# Fitting a minibinder to a family 9 glycosyltransferase

How can a small protein cover a surface that mixes greasy side chains, exposed backbone and charged groups? Burying the greasy parts pays, but polar groups stripped of water need new partners. The surface here belongs to a glycosyltransferase family 9 protein from Micrococcales.

Target sequence, possibly a single domain: MLALRALGLGDALTGVPALRGLRRAWPGHRVVLAAPEPIGRWLVGLGVVDAVLPTRGLARLPWPWAGPGGSQDSPGRLAVDLHGRGPESHRLLLETRPHALLAFGNARAGHAGPRWDEGEHEVLRWCRLVRSAGGDCGPEDLRLGPPDPPG

Starting binder, 66 residues: SKEKKEKATKDLLESLETLETLFVETGGELFADFDDDDDGDDDPEEAYRKVVKQLTDAYKSYYDSL

All structures and changes in binding described here come from computation, not measurement. Each round makes replacements in the template, the best binder so far, and is judged against it.

## Round 1

Problem. Binder Y62, in helix 2, rests against target P139 and E140. What follows from Y to F at position 62?

Solution. The replacement is predicted to be tolerated, and the template stays. F62 keeps the same neighbors, suggesting that the hydroxyl adds little.

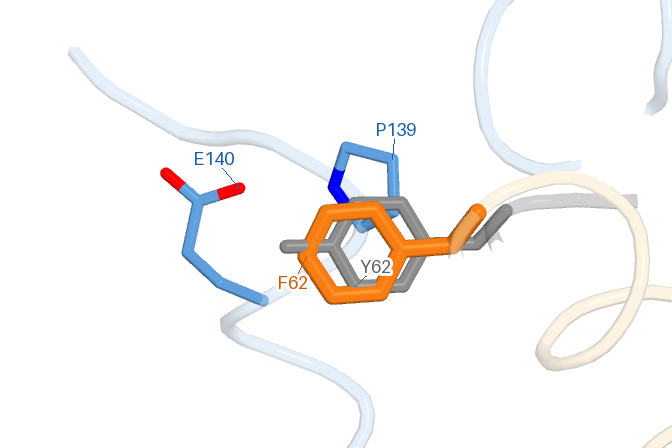
Y to F at position 62 beside target P139 and E140, with the old side chain gray, the new one orange and target residues blue. Each close-up shows one of several predicted models, with close polar atoms joined by dashes; the text goes by what most predictions agree on, which may be fewer bonds.

## Round 2

Problem. Binder E14, in helix 1, grazes target R143; binder Q54, in helix 2, touches target G10 and hydrogen-bonds to target D11. What about E to Q at position 14 with Q to D at position 54?

Solution. Predicted affinity holds roughly level, so neither is kept. Q14 hydrogen-bonds to target R143, while D54 has no lasting contact and binder V51 leaves target L9 and G10. Gains and losses may cancel.

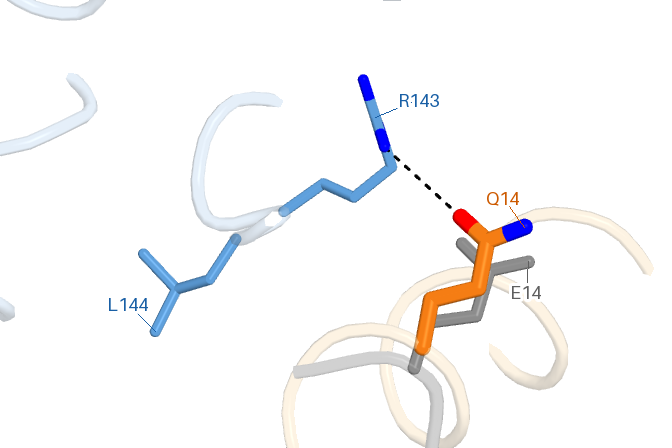
E to Q at position 14, with target R143 and L144.

## Round 3

Problem. Binder loop residue F31 lies against target L9, and D57 in helix 2 skims target H121. How does F to L at position 31 fare alongside D to I at position 57?

Solution. The pair is computed to be unfavorable and is dropped. The model cannot place this binder reliably, so contacts offer no explanation and neither replacement can be singled out.

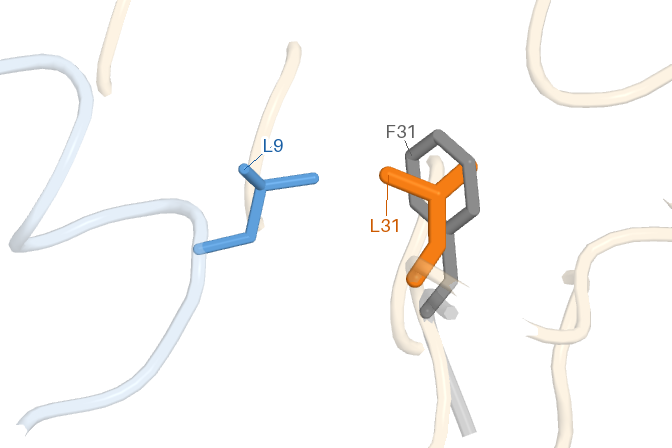
F to L at position 31, with target L9.

## Round 4

Problem. Binder S15, in helix 1, touches target L144 and hydrogen-bonds to its backbone. What does S to V at position 15 do?

Solution. Predicted affinity falls, and the template stands. No trustworthy pose emerges, but V has no side-chain hydrogen-bonding group and might leave the target backbone without a partner.

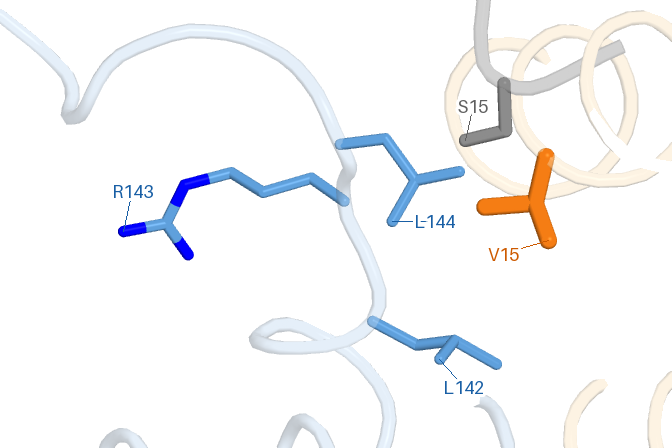
S to V at position 15, with target L142, R143 and L144.

## Round 5

Problem. Binder loop residue D33 only brushes target R56. What comes of D to F at position 33?

Solution. Predicted binding is essentially unchanged, and D stays. The ring settles against target R56, perhaps too exposed a spot to reward a greasy group.

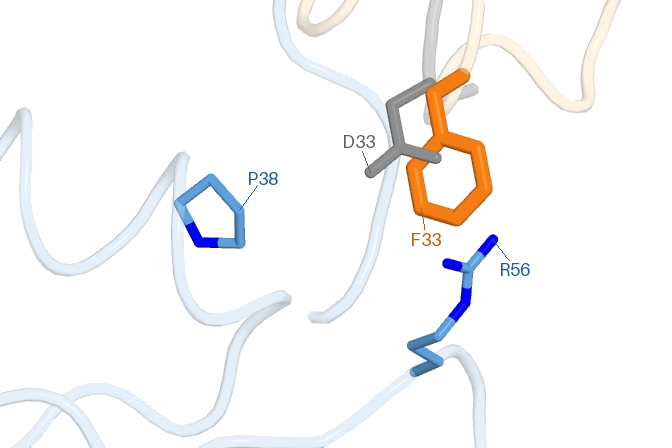
D to F at position 33, with target P38 and R56.

## Round 6

Problem. Binder E14 grazes target R143, and binder Q54 meets target G10 and D11. What if E to Q at position 14 accompanies Q to S at position 54?

Solution. This pair is predicted to be tolerated but is not adopted. Q14 leans on and hydrogen-bonds to target R143; S54 just reaches target G10 and T14. The hydrogen bond from position 54 appears dispensable, at least with Q14 present.

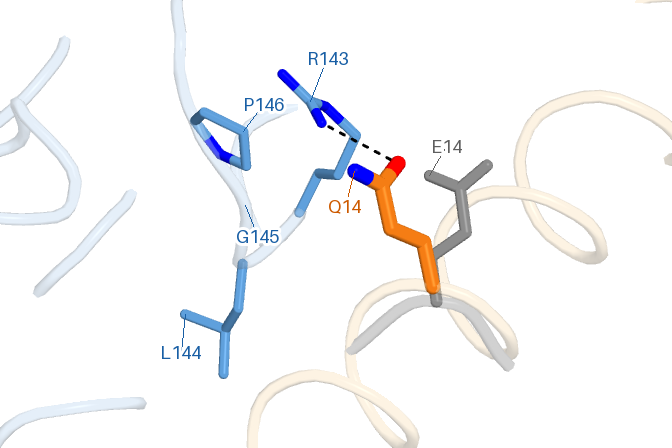
E to Q at position 14, with target R143 through P146.

## Round 7

Problem. Binder S15 hydrogen-bonds to the backbone of target L144. What is the effect of S to D at position 15?

Solution. Predicted affinity rises sharply, and this design becomes the template. D15 keeps the backbone bond and also touches target R143. Binder L55 and A58 now reach target L13 and L142, respectively, although helix 1 sheds some nonpolar contacts. A carboxylate probably suits this spot by accepting a backbone hydrogen bond, which V cannot, near a positive charge, which S cannot complement.

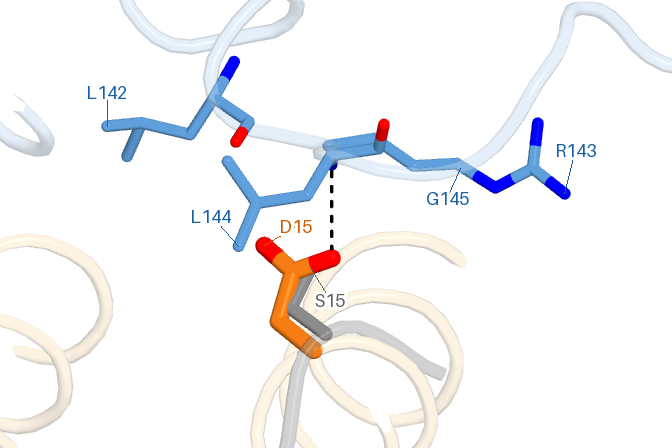
S to D at position 15, with target L142 through G145.

## Round 8

Problem. Binder loop residue F34 now covers target P36, P38, I39 and R56. Binder Y59, in helix 2, lies on target L142 and hydrogen-bonds to the R143 backbone. What follows from F to Q at position 34 with Y to R at position 59?

Solution. The binder is far less likely to bind, by the model, and is discarded. Q34 holds no stable contact. R59 touches target L142 and bonds to its backbone, but brings positive charge near target R143. Lost ring packing and repulsion could both contribute.

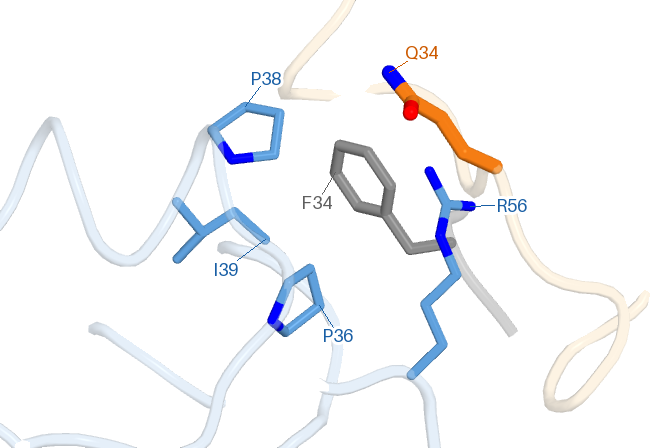
F to Q at position 34, with target P36, P38, I39 and R56.

## Round 9

Problem. Binder A58, in helix 2, touches target L142. How does A to M at position 58 fare?

Solution. It is predicted to diminish binding, so A stays. M58 reaches target L13, T14, V123 and L142, yet binder Q54 loses its hydrogen bond to target D11. The longer side chain may wedge the helix out of position despite its added contacts.

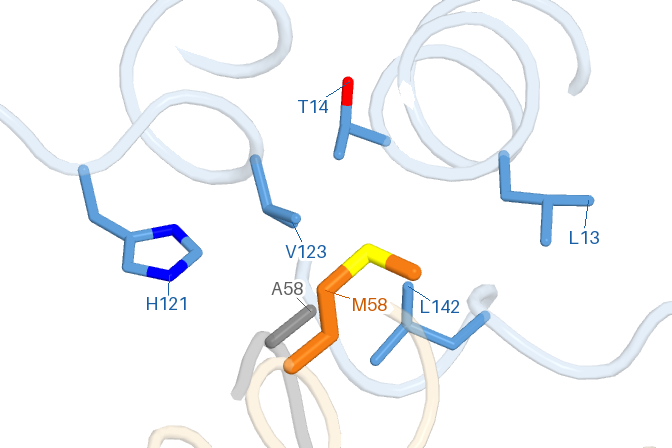
A to M at position 58, with target L13, T14, V123 and L142.

## Round 10

Problem. Binder Y59 engages target L142 and the R143 backbone. What does Y to Q at position 59 do?

Solution. Predicted affinity falls steeply, and Y remains. Q59 bonds to the target L142 backbone without the former packing, and binder L55 and A58 lose target L13 and L142. A new salt bridge from binder D15 to target R143 does not compensate. The ring may help seat helix 2.

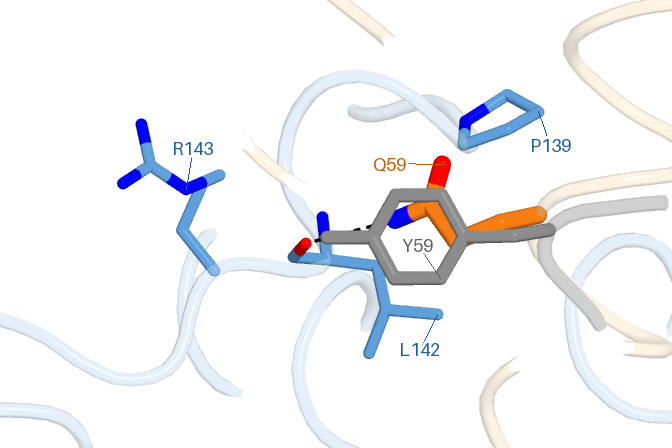
Y to Q at position 59, with target P139, L142 and R143.

## Round 11

Problem. Starting from the same Y59 contacts with target L142 and R143, what about Y to I at position 59?

Solution. This is computed to be strongly unfavorable and is set aside. I59 touches target L142 but makes no backbone bond, and the binder L55 and A58 contacts vanish again. The position seems to need both the ring and the polar tip of Y.

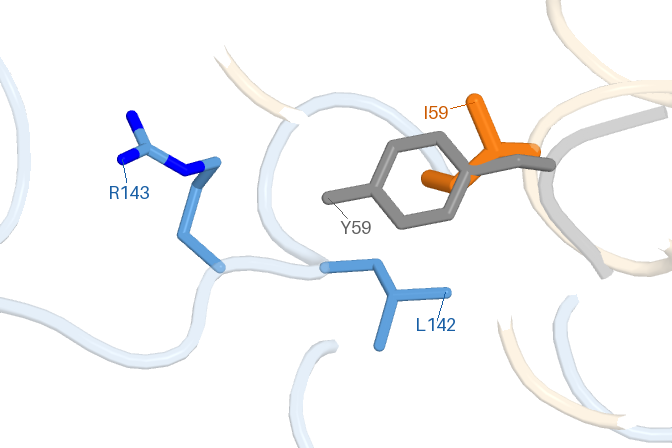
Y to I at position 59, with target L142 and R143.

## Round 12

Problem. Binder L19, in helix 1, sits against target L13. What comes of L to A at position 19?

Solution. The replacement is predicted to be severely damaging, and L is retained. The pose is too uncertain to read, but a lone methyl group plausibly leaves a hole in the nonpolar interface.

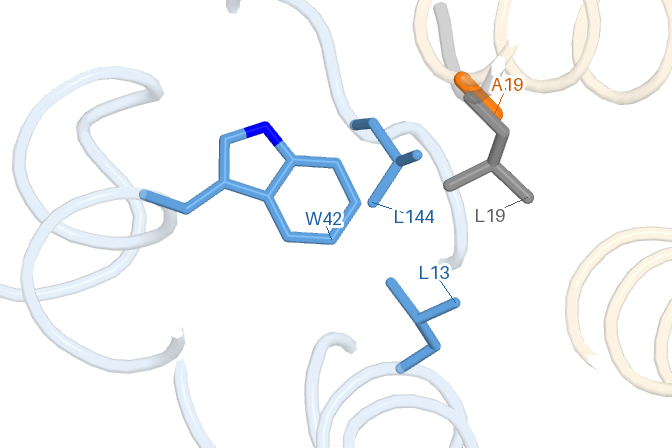
L to A at position 19, with target L13, W42 and L144.

## Round 13

Problem. Neither binder K7, in helix 1, nor loop residue D33 holds a lasting target contact in this template. What follows from K to R at position 7 with D to I at position 33?

Solution. The pair is predicted to boost binding, and both enter the template. I33 nestles among target P36, P38 and I39, taking over I39 from binder F34, and binder L19 regains target W42. R7 lies near the like-charged target R143. Covering the greasy patch, rather than target R56 as F33 did, is a plausible benefit, but neither replacement is tested alone.

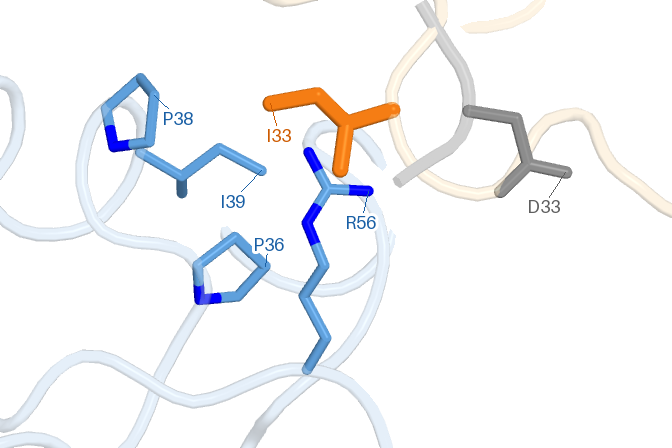
D to I at position 33, with target P36, P38, I39 and R56.

## Round 14

Problem. In helix 2, binder V51 touches target L9 and G10, and binder L55 touches target L13. How does V to I at position 51 fare with L to Y at position 55?

Solution. Predicted affinity falls, and neither is kept. I51 has the same partners as V. Y55 adds contact with target L142 and bonds to its backbone, while binder Y59 loses its bond to the target R143 backbone, possibly a poor trade.

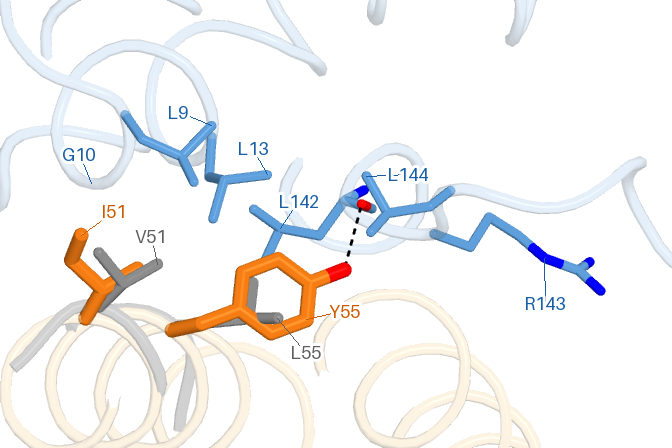
V to I at position 51 and L to Y at position 55, with target L9, G10, L13 and L142.

## Round 15

Problem. Binder D11, in helix 1, forms a salt bridge with target R143; binder Q54 touches target G10 and hydrogen-bonds to target D11. What about D to E at position 11 with Q to Y at position 54?

Solution. By the model, this binder is less likely to bind, so the template stands. E11 still touches target R143 but loses the salt bridge. Y54 keeps the old interactions and adds target T14. Either the lost charge pairing or the added bulk could be responsible.

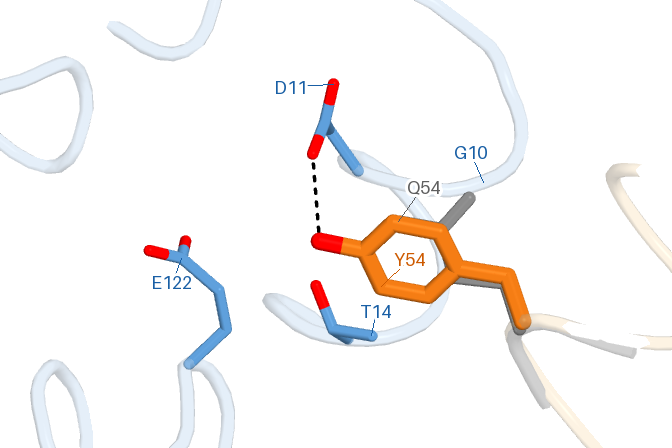
Q to Y at position 54, with target G10, D11 and T14.

## Round 16

Problem. Binder L55 rests on target L13. What does L to Y at position 55 do alone?

Solution. It is computed to be unfavorable and is not carried forward. Y55 spans target L13, L142 and L144 and bonds to the L142 backbone, but binder Y59 again loses its backbone bond and A58 leaves target L142. The ring probably crowds its neighbors, which could also explain round 14.

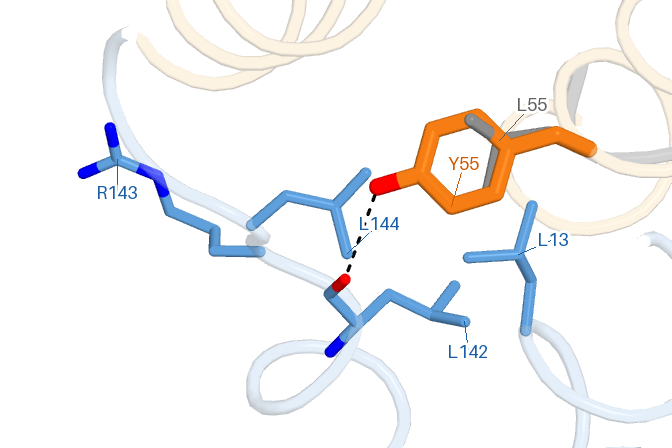
L to Y at position 55, with target L13, L142, R143 and L144.

## Round 17

Problem. Binder D11 pairs with target R143, and binder Y59 engages target L142 and the R143 backbone. What follows from D to F at position 11 with Y to R at position 59?

Solution. Predicted affinity drops heavily, and both are discarded. F11 touches target R143 but cannot form a salt bridge. R59 meets target L142 and its backbone, while binder L55 and A58 disengage, as with every replacement tried at position 59. Losing Y59 likely matters, though the two effects cannot be separated.

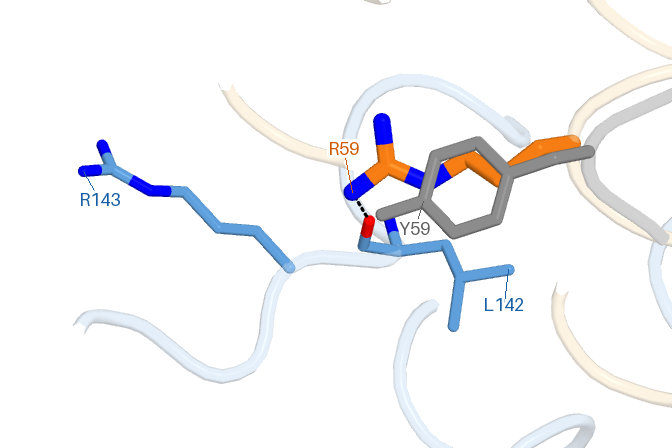
Y to R at position 59, with target L142 and R143.

## What the target wants

The best design comes from round 13 and carries K to R at position 7, S to D at position 15 and D to I at position 33. It has a confidently modelled interface and much higher predicted affinity than the start.

Final binder: SKEKKERATKDLLEDLETLETLFVETGGELFAIFDDDDDGDDDPEEAYRKVVKQLTDAYKSYYDSL

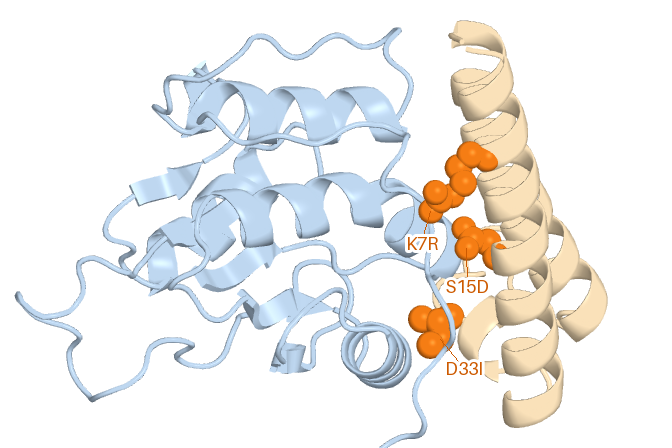
The final complex, target pale blue and binder pale orange, with side chains that differ from the start as orange spheres.

The predictions favor acidic side chains around target R143: D at binder position 15, which also bonds to the L144 backbone, with D11 and E14 forming salt bridges. They favor Y at position 59 for both packing and backbone bonding, and L at position 19 against target L13 and W42. In the binder loop, the preferred design covers the target P36, P38 and I39 patch with nonpolar I33 and F34, and target L9 with F31, though their individual contributions are unresolved.

Position 62 tolerates F, and position 54 tolerates smaller polar residues alongside Q14. The predictions argue against V at position 15, shrinking L19, giving up Y59, and enlarging L55 or A58, where extra contacts come with weaker predicted binding.